# A minibinder against Kribbella PqqD: review of the interface

The surface this binder covers on PqqD, the pyrroloquinoline quinone biosynthesis peptide chaperone from Kribbella, consists of a run of strands, their connecting loops and neighbouring helices. The binder has 94 residues. Every structure and binding outcome described here comes from computation, and none from experiment.

Target sequence: MTAEPEGALSGTATPQIRPRIRRGVRLSHDSVRNTPVVLHPEGVLILNATATAVLELCDGERSLTEITSLLADRYDEVRPEQIRSLLDRLADKQVVEWT

Starting binder: GYHNANKTVKISEGYEFDEDYQEPTYILMTYYSKREVTDEQADEVNKALEGREGVSAHLAGDKEIRFVVDYKYKDEAEEIAKEVVSVVEEILNR

Structure prediction before any mutation:
């Protein structure tokens, strides 16, 4: 039966969090190190594969839920809490923002 | 530090993602061009720097090239800065 409490509406707010790469930030490839890099006005971050995959989906239109689902389909060890943690760290480093 | 920035590049420090206690892993050198820099010119700069280990060049903006240098070369930062400026200016002034 559908006895979902009103806490499900709080879950709706979570799917409305849509990360987007911040203005002035670029994703580039470092051929010397064969690794993706994030270039932003104040510096550079060298990314791992998981962070890169997350950033490639941060277009301001995909929810956290959609990003997690897409990555979980493609990578064996990607868990929802890891995606949220990665996004929080990227936001803390001013690479992404929530819309 | 930023004390000894080359007159045409800004030298700063870079980090890897996921490091909680922040030891630098890179030296960053940012060249500010007077003219727009194309992807092709950035590729030429990278090709010209192939002989320098641990250095890569990236378009960081329309008039901005950023070099990522392995931190182990920090004691050569001034020498590397002069080299990257020379390469960039040769390519951009053609």
């Amino acid at each position: 039966m559908t006895a979902e409490p009103e806490g499900a509406l709080s879950g709706t707010a979570t799917p409305q969090i849509r990360p987007r790469i911040r203005r002035g930030v670029r994703l580039s490839h470092d051929s010397v190190r064969n690794t993706p890099v994030v270039l932003h006005p104040e510096g550079v971050l060298i990314l791992n594969a998981t962070a890169t995959a997350v950033l490639e989906l941060c277009d301001g239109e995909r929810s956290l839920t959609e990003i997690t689902s897409l990555l979980a389909d493609r990578y064996d060890e990607v868990r929802p809490e890891q995606i949220r943690s990665l996004l929080d760290r990227l936001a803390d480093k001013q690479v992404v923002e929530w819309t | 530090g930023y004390h000894n920035a080359n007159k045409t590049v800004k030298i700063s420090e870079g980090y890897e993602f996921d490091e909680d206690y922040q030891e630098p892993t890179y030296i960053l050198m940012t060249y500010y061009s007077k003219r727009e820099v194309t992807d092709e010119q950035a590729d030429e700069v990278n090709k010209a720097l192939e002989g320098r280990e641990g250095v890569s060049a990236h378009l960081a903006g329309d008039k901005e090239i950023r070099f990522v240098v392995d931190y182990k070369y920090k004691d050569e930062a001034e020498e590397i800065a002069k080299e990257v400026v020379s390469v960039v200016e040769e390519i951009l002034n053609r």

At the outset, binder Phe17 reaches from a loop toward the target's helices, while binder Tyr26, Leu28 and Arg66 lie against the stretch from target Gly43 to Ile46. Binder Gly54, Ser56, Val68 and Asp70 gather around target Arg33. Each step mutates the running best, which is initially the starting binder.

## The strand face and the binder loop

Step 1 models p.Leu28Ala with p.Arg66Tyr, and the pair appears to enhance binding. In binder strand 4, Arg66 hydrogen-bonds to the backbone of target His40 and Gly43. Tyr66 keeps the His40 bond and rests against target Leu39, His40, Gly43 and Val44, while Ala28 in strand 2 largely withdraws from Gly43 and Val44. An aromatic ring may suit this partly nonpolar patch, though neither mutation is tested alone. Both carry forward.

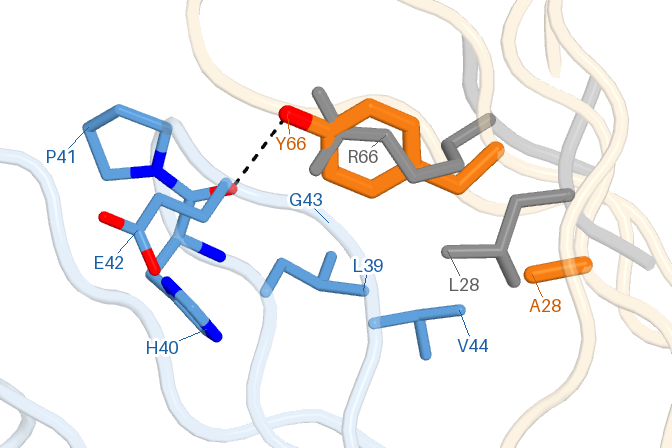
Mutations p.Arg66Tyr and p.Leu28Ala beside target Leu39 to Val44, with old side chains gray, new ones orange and target residues blue. Each close-up shows one of several predicted models, with close polar atoms joined by dashes; the description keeps to bonds found in a majority of the models.

In step 2, the variant with p.Glu16Asp and p.Phe17Lys is predicted to be strongly affinity-lowering. Phe17 lies among target Leu45, Leu47, Ala51, Leu86, Arg89, Leu90 and Lys93 and shares a backbone hydrogen bond with Ile46. Lys17 retains only Leu47, and Asp16 scarcely reaches Ile46. A positive charge probably fits poorly among leucines and basic residues. Neither mutation is kept.

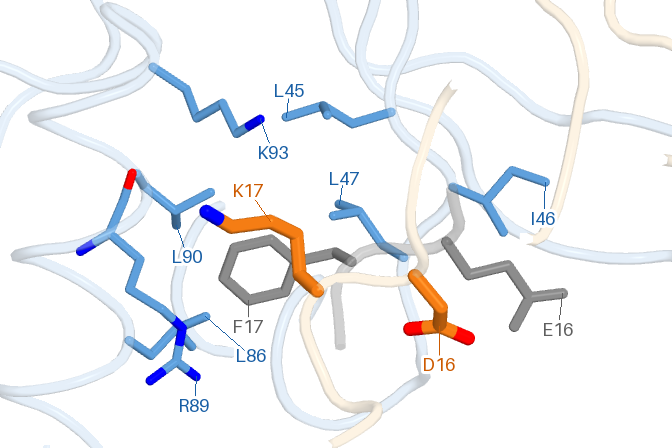
Mutations p.Phe17Lys and p.Glu16Asp with target Leu45 to Leu47, Leu86, Arg89, Leu90 and Lys93.

In step 3, the binder with p.Val68Ile is predicted to underperform the running best. The larger strand 4 residue keeps valine's contacts with target Arg33 and Val44 and adds Val37. However, binder Tyr26 and Tyr66 both lose their hold on Val44, so the extra methyl group may displace its neighbours. Valine stays.

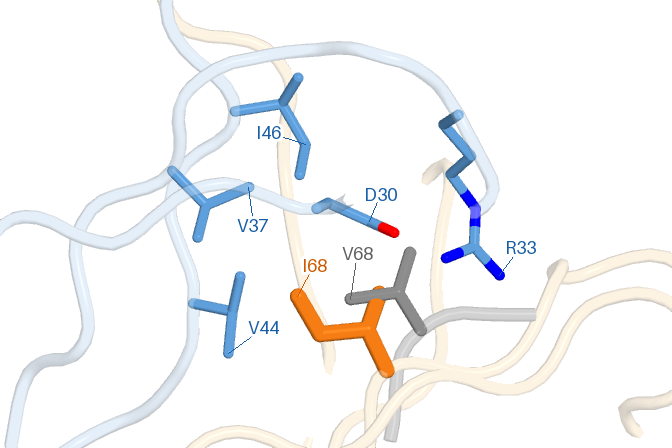
Mutation p.Val68Ile among target Arg33, Val37, Val44 and Ile46.

The modeled interface after p.Tyr66Trp, step 4, is plausibly less stable. Tryptophan meets only target Glu42 and Gly43, giving up Leu39, Val44 and the bond to the His40 backbone. The likely lesson is that tyrosine's shape and hydroxyl matter more than ring area, and it is retained.

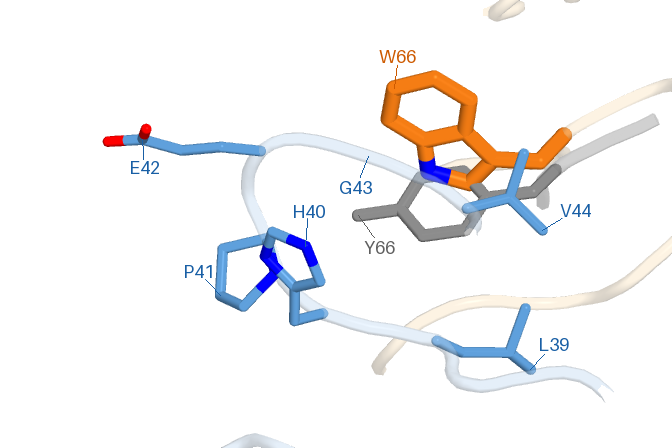
Mutation p.Tyr66Trp against target Leu39 to Val44.

When step 5 introduces p.Glu19Asp and p.Ala60Pro, predicted binding is weakened. Loop position 19 makes no lasting target contact in either form. In strand 3, Pro60 trades a faint contact with target Leu39 for one with Gly43, while binder Tyr66 loses its His40 bond and Val68 leaves target Val44. Proline may distort the strand, and the pair is dropped.

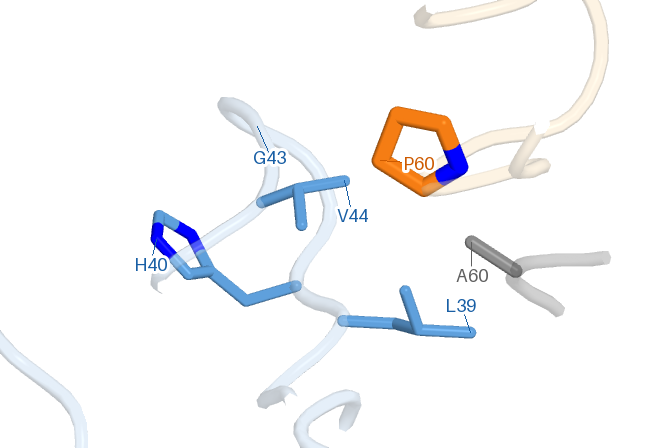
Mutation p.Ala60Pro near target Leu39, His40, Gly43 and Val44.

## Around target Arg33 and Val44

In step 6, there is reason to expect that p.Asp70Thr makes binding neither stronger nor weaker. The salt bridge from strand 4 to target Arg33 becomes a hydrogen bond, suggesting that a small neutral partner can serve this arginine about as well. The running best keeps Asp70.

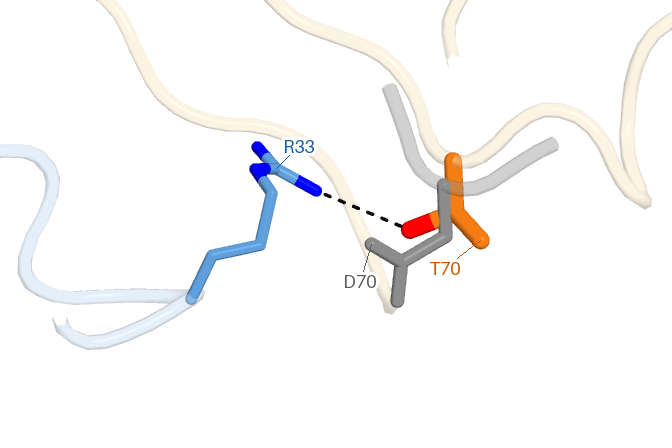
Mutation p.Asp70Thr beside target Arg33.

Step 7 models p.Tyr26Trp with p.Asp70Glu, which appears to impair binding severely. Tyr26 normally bonds to the target's Val44 backbone and leans on Ile46, while Asp70 pairs with Arg33. Both replacements are larger and might crowd these sites, but the variant cannot be placed reliably, so the cause stays open. It is discarded.

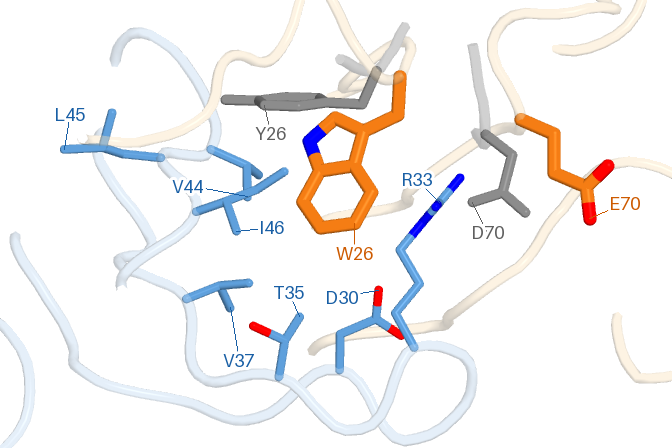
Mutations p.Tyr26Trp and p.Asp70Glu with target Arg33, Val44 and Ile46.

The step 8 variant, p.Glu16Asn with p.Val68Ala, is likewise computed to be strongly affinity-lowering. Glu16 lies against target Ile46, and Val68 against Arg33 and Val44. Alanine could leave a gap, although the variant's position is too uncertain to confirm this or to separate the mutations. Neither is kept.

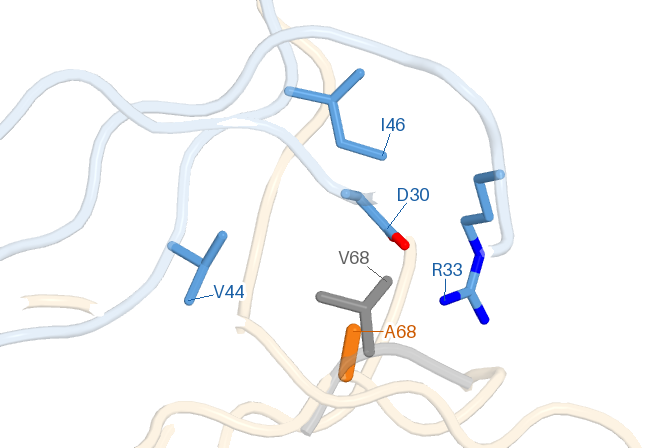
Mutation p.Val68Ala near target Asp30, Arg33, Val44 and Ile46.

In step 9, the binder with p.Ala28Phe and p.Tyr66Arg is expected to underperform the running best. Phe28 settles against target Val44, and Arg66 bonds to the backbone of His40, Pro41 and Gly43. Yet the Leu39 contact goes, as does binder Tyr26's bond to Val44. As in step 1, the predictions prefer a small residue 28 paired with Tyr66, which remains in place.

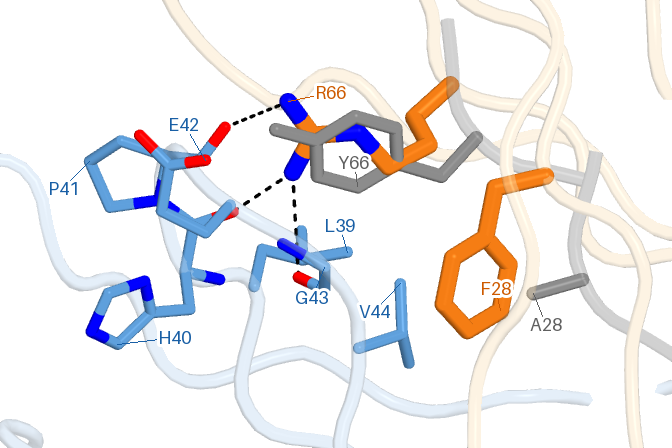
Mutations p.Tyr66Arg and p.Ala28Phe along target Leu39 to Val44.

After p.Glu16Trp and p.Gly54Tyr in step 10, the modeled interface is plausibly far less stable. Large rings replace a loop residue touching target Ile46 and a loop glycine whose backbone bonds to Arg33. Crowding or lost backbone freedom could be responsible, but no dependable binding arrangement emerges. The pair is set aside.

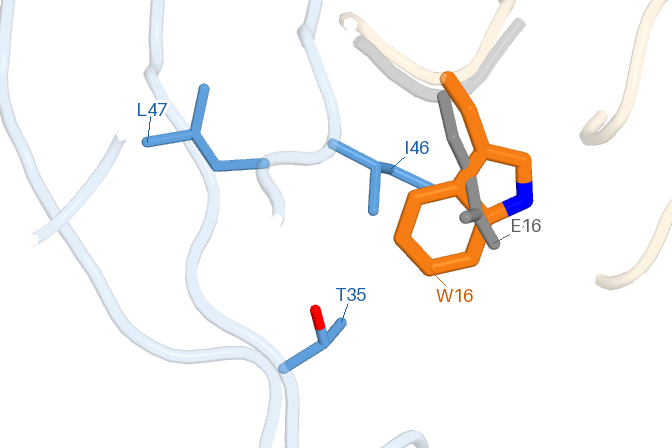
Mutation p.Glu16Trp near target Thr35, Ile46 and Leu47.

When p.Tyr26Phe and p.Leu59Trp enter the running best in step 11, predicted binding is weakened. Phe26 still touches target Ile46 and rests on Val44, but lacks the hydroxyl to bond with the Val44 backbone. In strand 3, Trp59 loses Leu59's backbone bond to target Arg26, and binder Tyr66 also lets go of His40. These lost hydrogen bonds may explain the decline, and neither mutation stays.

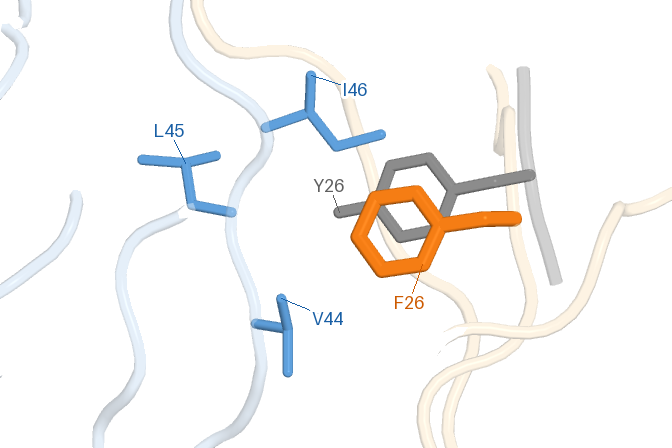
Mutation p.Tyr26Phe beside target Val44, Leu45 and Ile46.

In step 12, there is reason to expect that p.Ser56Met makes binding much weaker. Ser56 in strand 3 hydrogen-bonds to target Asp30 and Arg33 and touches Val32. The variant has no trustworthy placement, but this lone mutation suggests that a long nonpolar side chain cannot replace the compact hydroxyl. Serine is retained.

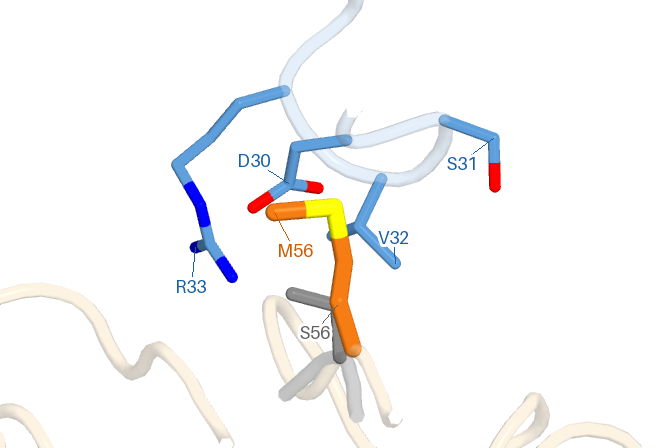
Mutation p.Ser56Met, laid onto the earlier design's pose, with target Asp30 to Arg33.

Step 13 models p.Val69Trp with p.Asp70Gln, and binding appears severely impaired. In strand 4, Val69 only grazes target Arg33, whereas Asp70 forms the salt bridge. The variant's contacts cannot be resolved. Since threonine is tolerated at 70, added bulk at either position seems a likelier cause than lost charge alone. Both mutations are dropped.

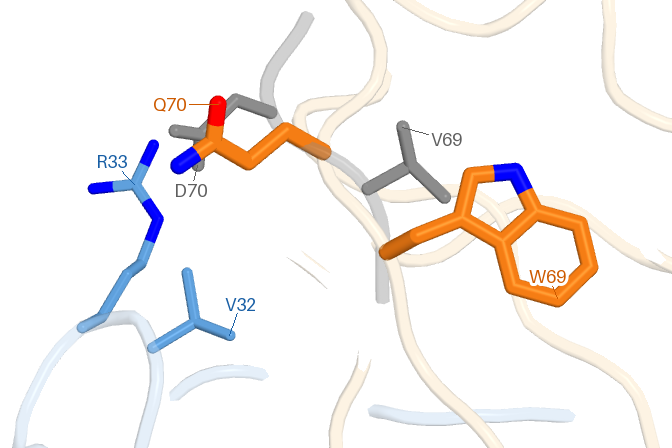
Mutations p.Asp70Gln and p.Val69Trp near target Val32 and Arg33.

The step 14 variant, p.Gly61Arg with p.Val68Gln, is predicted to be strongly affinity-lowering. Loop residue Gly61 has no persistent target contact, while Val68 sits against target Arg33 and Val44. A longer, polar residue may suit that site poorly, but the complex is too uncertain to apportion the loss. The running best is unchanged.

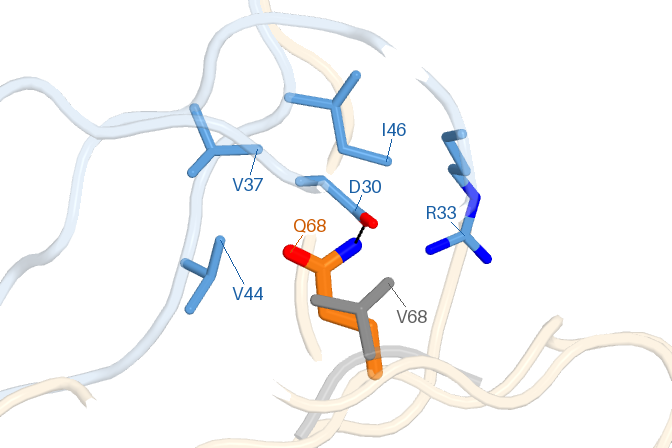
Mutation p.Val68Gln among target Arg33, Val37, Val44 and Ile46.

In step 15, the binder with p.Tyr15Phe and p.Val55Asp is expected to fall far short of the running best. Loop residue Tyr15 only brushes target Leu45, and Val55 in strand 3 is similarly marginal at Val32 and Arg33. Such slight contacts do not explain the result, and the variant cannot be positioned with confidence. Aspartate might unsettle the binder's own strand. Neither mutation is kept.

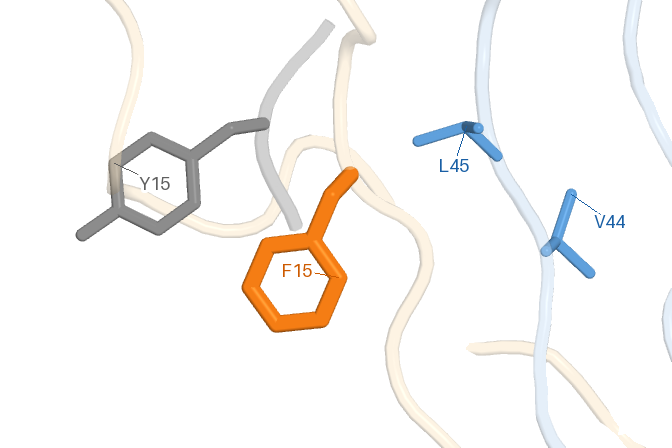
Mutation p.Tyr15Phe beside target Val44 and Leu45.

## The helical pocket and the Leu39 patch

The modeled interface after p.Phe17Gly and p.Val69His, step 16, is plausibly less stable. Gly17 preserves the backbone bond to target Ile46 but vacates the pocket around Leu47, Leu86 and Leu90. His69, like valine, hardly meets target Arg33. The empty pocket is the more likely cost, and the pair is dropped.

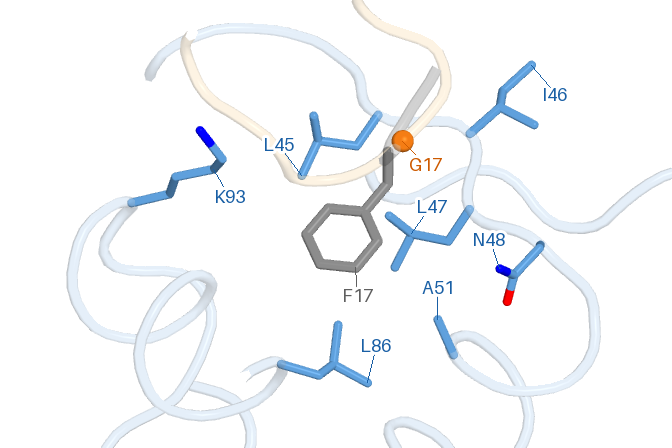
Mutation p.Phe17Gly with target Leu45 to Asn48, Ala51, Leu86 and Lys93.

When step 17 introduces p.Glu16Thr and p.Ala60Phe, predicted binding is improved. Thr16 maintains the contact with target Ile46. Where Ala60 scarcely reaches target Leu39, Phe60 spreads across Gly24, Leu39, His40 and Pro41. Binder Tyr26 gains a bond to the Ile46 backbone, though Val68 loses its bond to Arg33. The ring plausibly covers unused surface, but its effect is not isolated. Both mutations carry forward.

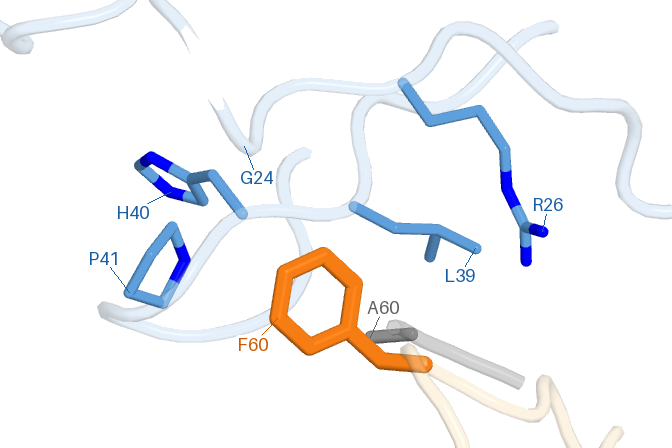
Mutation p.Ala60Phe against target Gly24, Arg26, Leu39, His40 and Pro41.

In step 18, there is reason to expect that p.Asp18Gly makes binding stronger. This loop residue exchanges a salt bridge with target Arg89 for a backbone hydrogen bond to Asn48. Binder Thr16 also gains target Leu47, while Phe17 loses Ala51. Glycine's flexibility may let the loop settle along the target strand, outweighing the lost charge pair. Gly18 joins the running best.

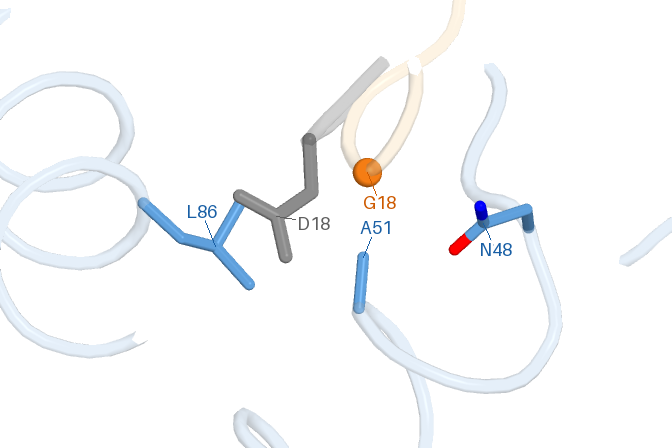
Mutation p.Asp18Gly, with the old binder laid onto the new pose, near target Asn48, Ala51 and Leu86.

Step 19 models p.Phe17Ile, and it appears to enhance binding. Isoleucine keeps the backbone bonds to target Ile46 and Asn48 and the contacts with Leu47, Arg89 and Leu90. It regains Ala51 but gives up Leu45, Leu86 and Lys93. Contact coverage alone does not explain the gain, though a branched hydrophobic residue may fit the glycine-containing loop better. Ile17 is kept.

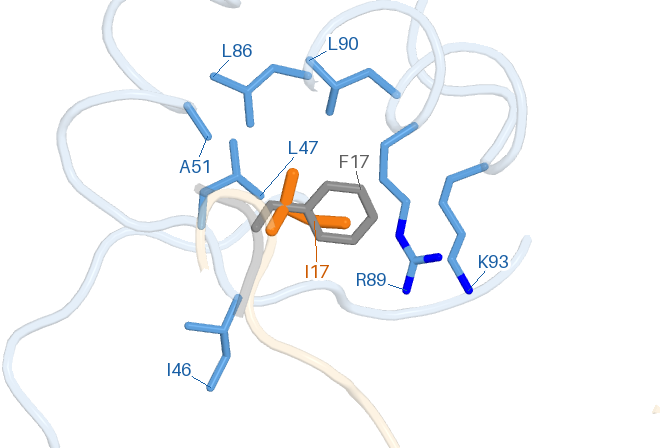
Mutation p.Phe17Ile among target Ile46, Leu47, Ala51, Leu86, Arg89, Leu90 and Lys93.

## What this target wants

The best design overall carries p.Glu16Thr, p.Phe17Ile, p.Asp18Gly, p.Leu28Ala, p.Ala60Phe and p.Arg66Tyr. It is predicted to bind far better than the starting binder, through a confidently modeled interface.

Final binder: GYHNANKTVKISEGYTIGEDYQEPTYIAMTYYSKREVTDEQADEVNKALEGREGVSAHLFGDKEIYFVVDYKYKDEAEEIAKEVVSVVEEILNR

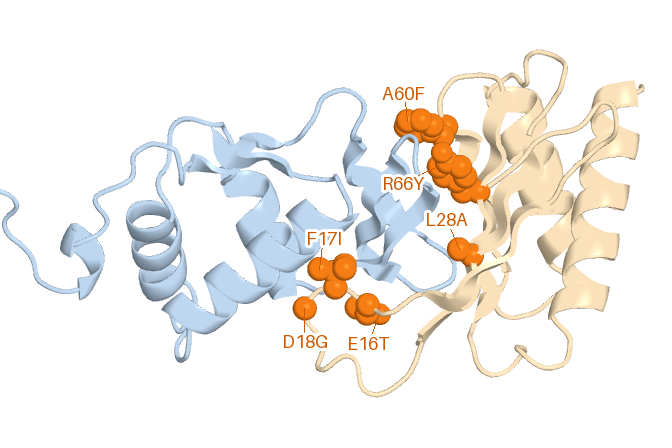
The whole final complex, with the target pale blue, the binder pale orange and side chains that differ from the start as orange spheres.

The predictions favor a binder loop whose backbone bonds to target Ile46 and Asn48, with a hydrophobic residue at 17 reaching Leu47, Ala51 and Leu90. Isoleucine does best there, with glycine at 18 beside it. Variants carrying lysine or glycine at 17 fare worse.

On the strand face, they favor Phe60 and Tyr66 over target Leu39 and His40, in designs that also carry Thr16 and Ala28. Binder Tyr26 and Tyr66 combine ring contacts with hydrogen bonds to the target backbone. Tryptophan at 66 is disfavored, as are the tested combinations that replace Tyr26 or put proline at 60.

Around target Arg33, the predictions favor compact residues: glycine at 54, serine at 56, valine at 68, and aspartate or threonine at 70. The clearest mutations to avoid here are methionine at 56 and isoleucine at 68, each tested alone. Evidence against other bulky residues at this site comes only from paired mutations, but every such pair lowers predicted binding.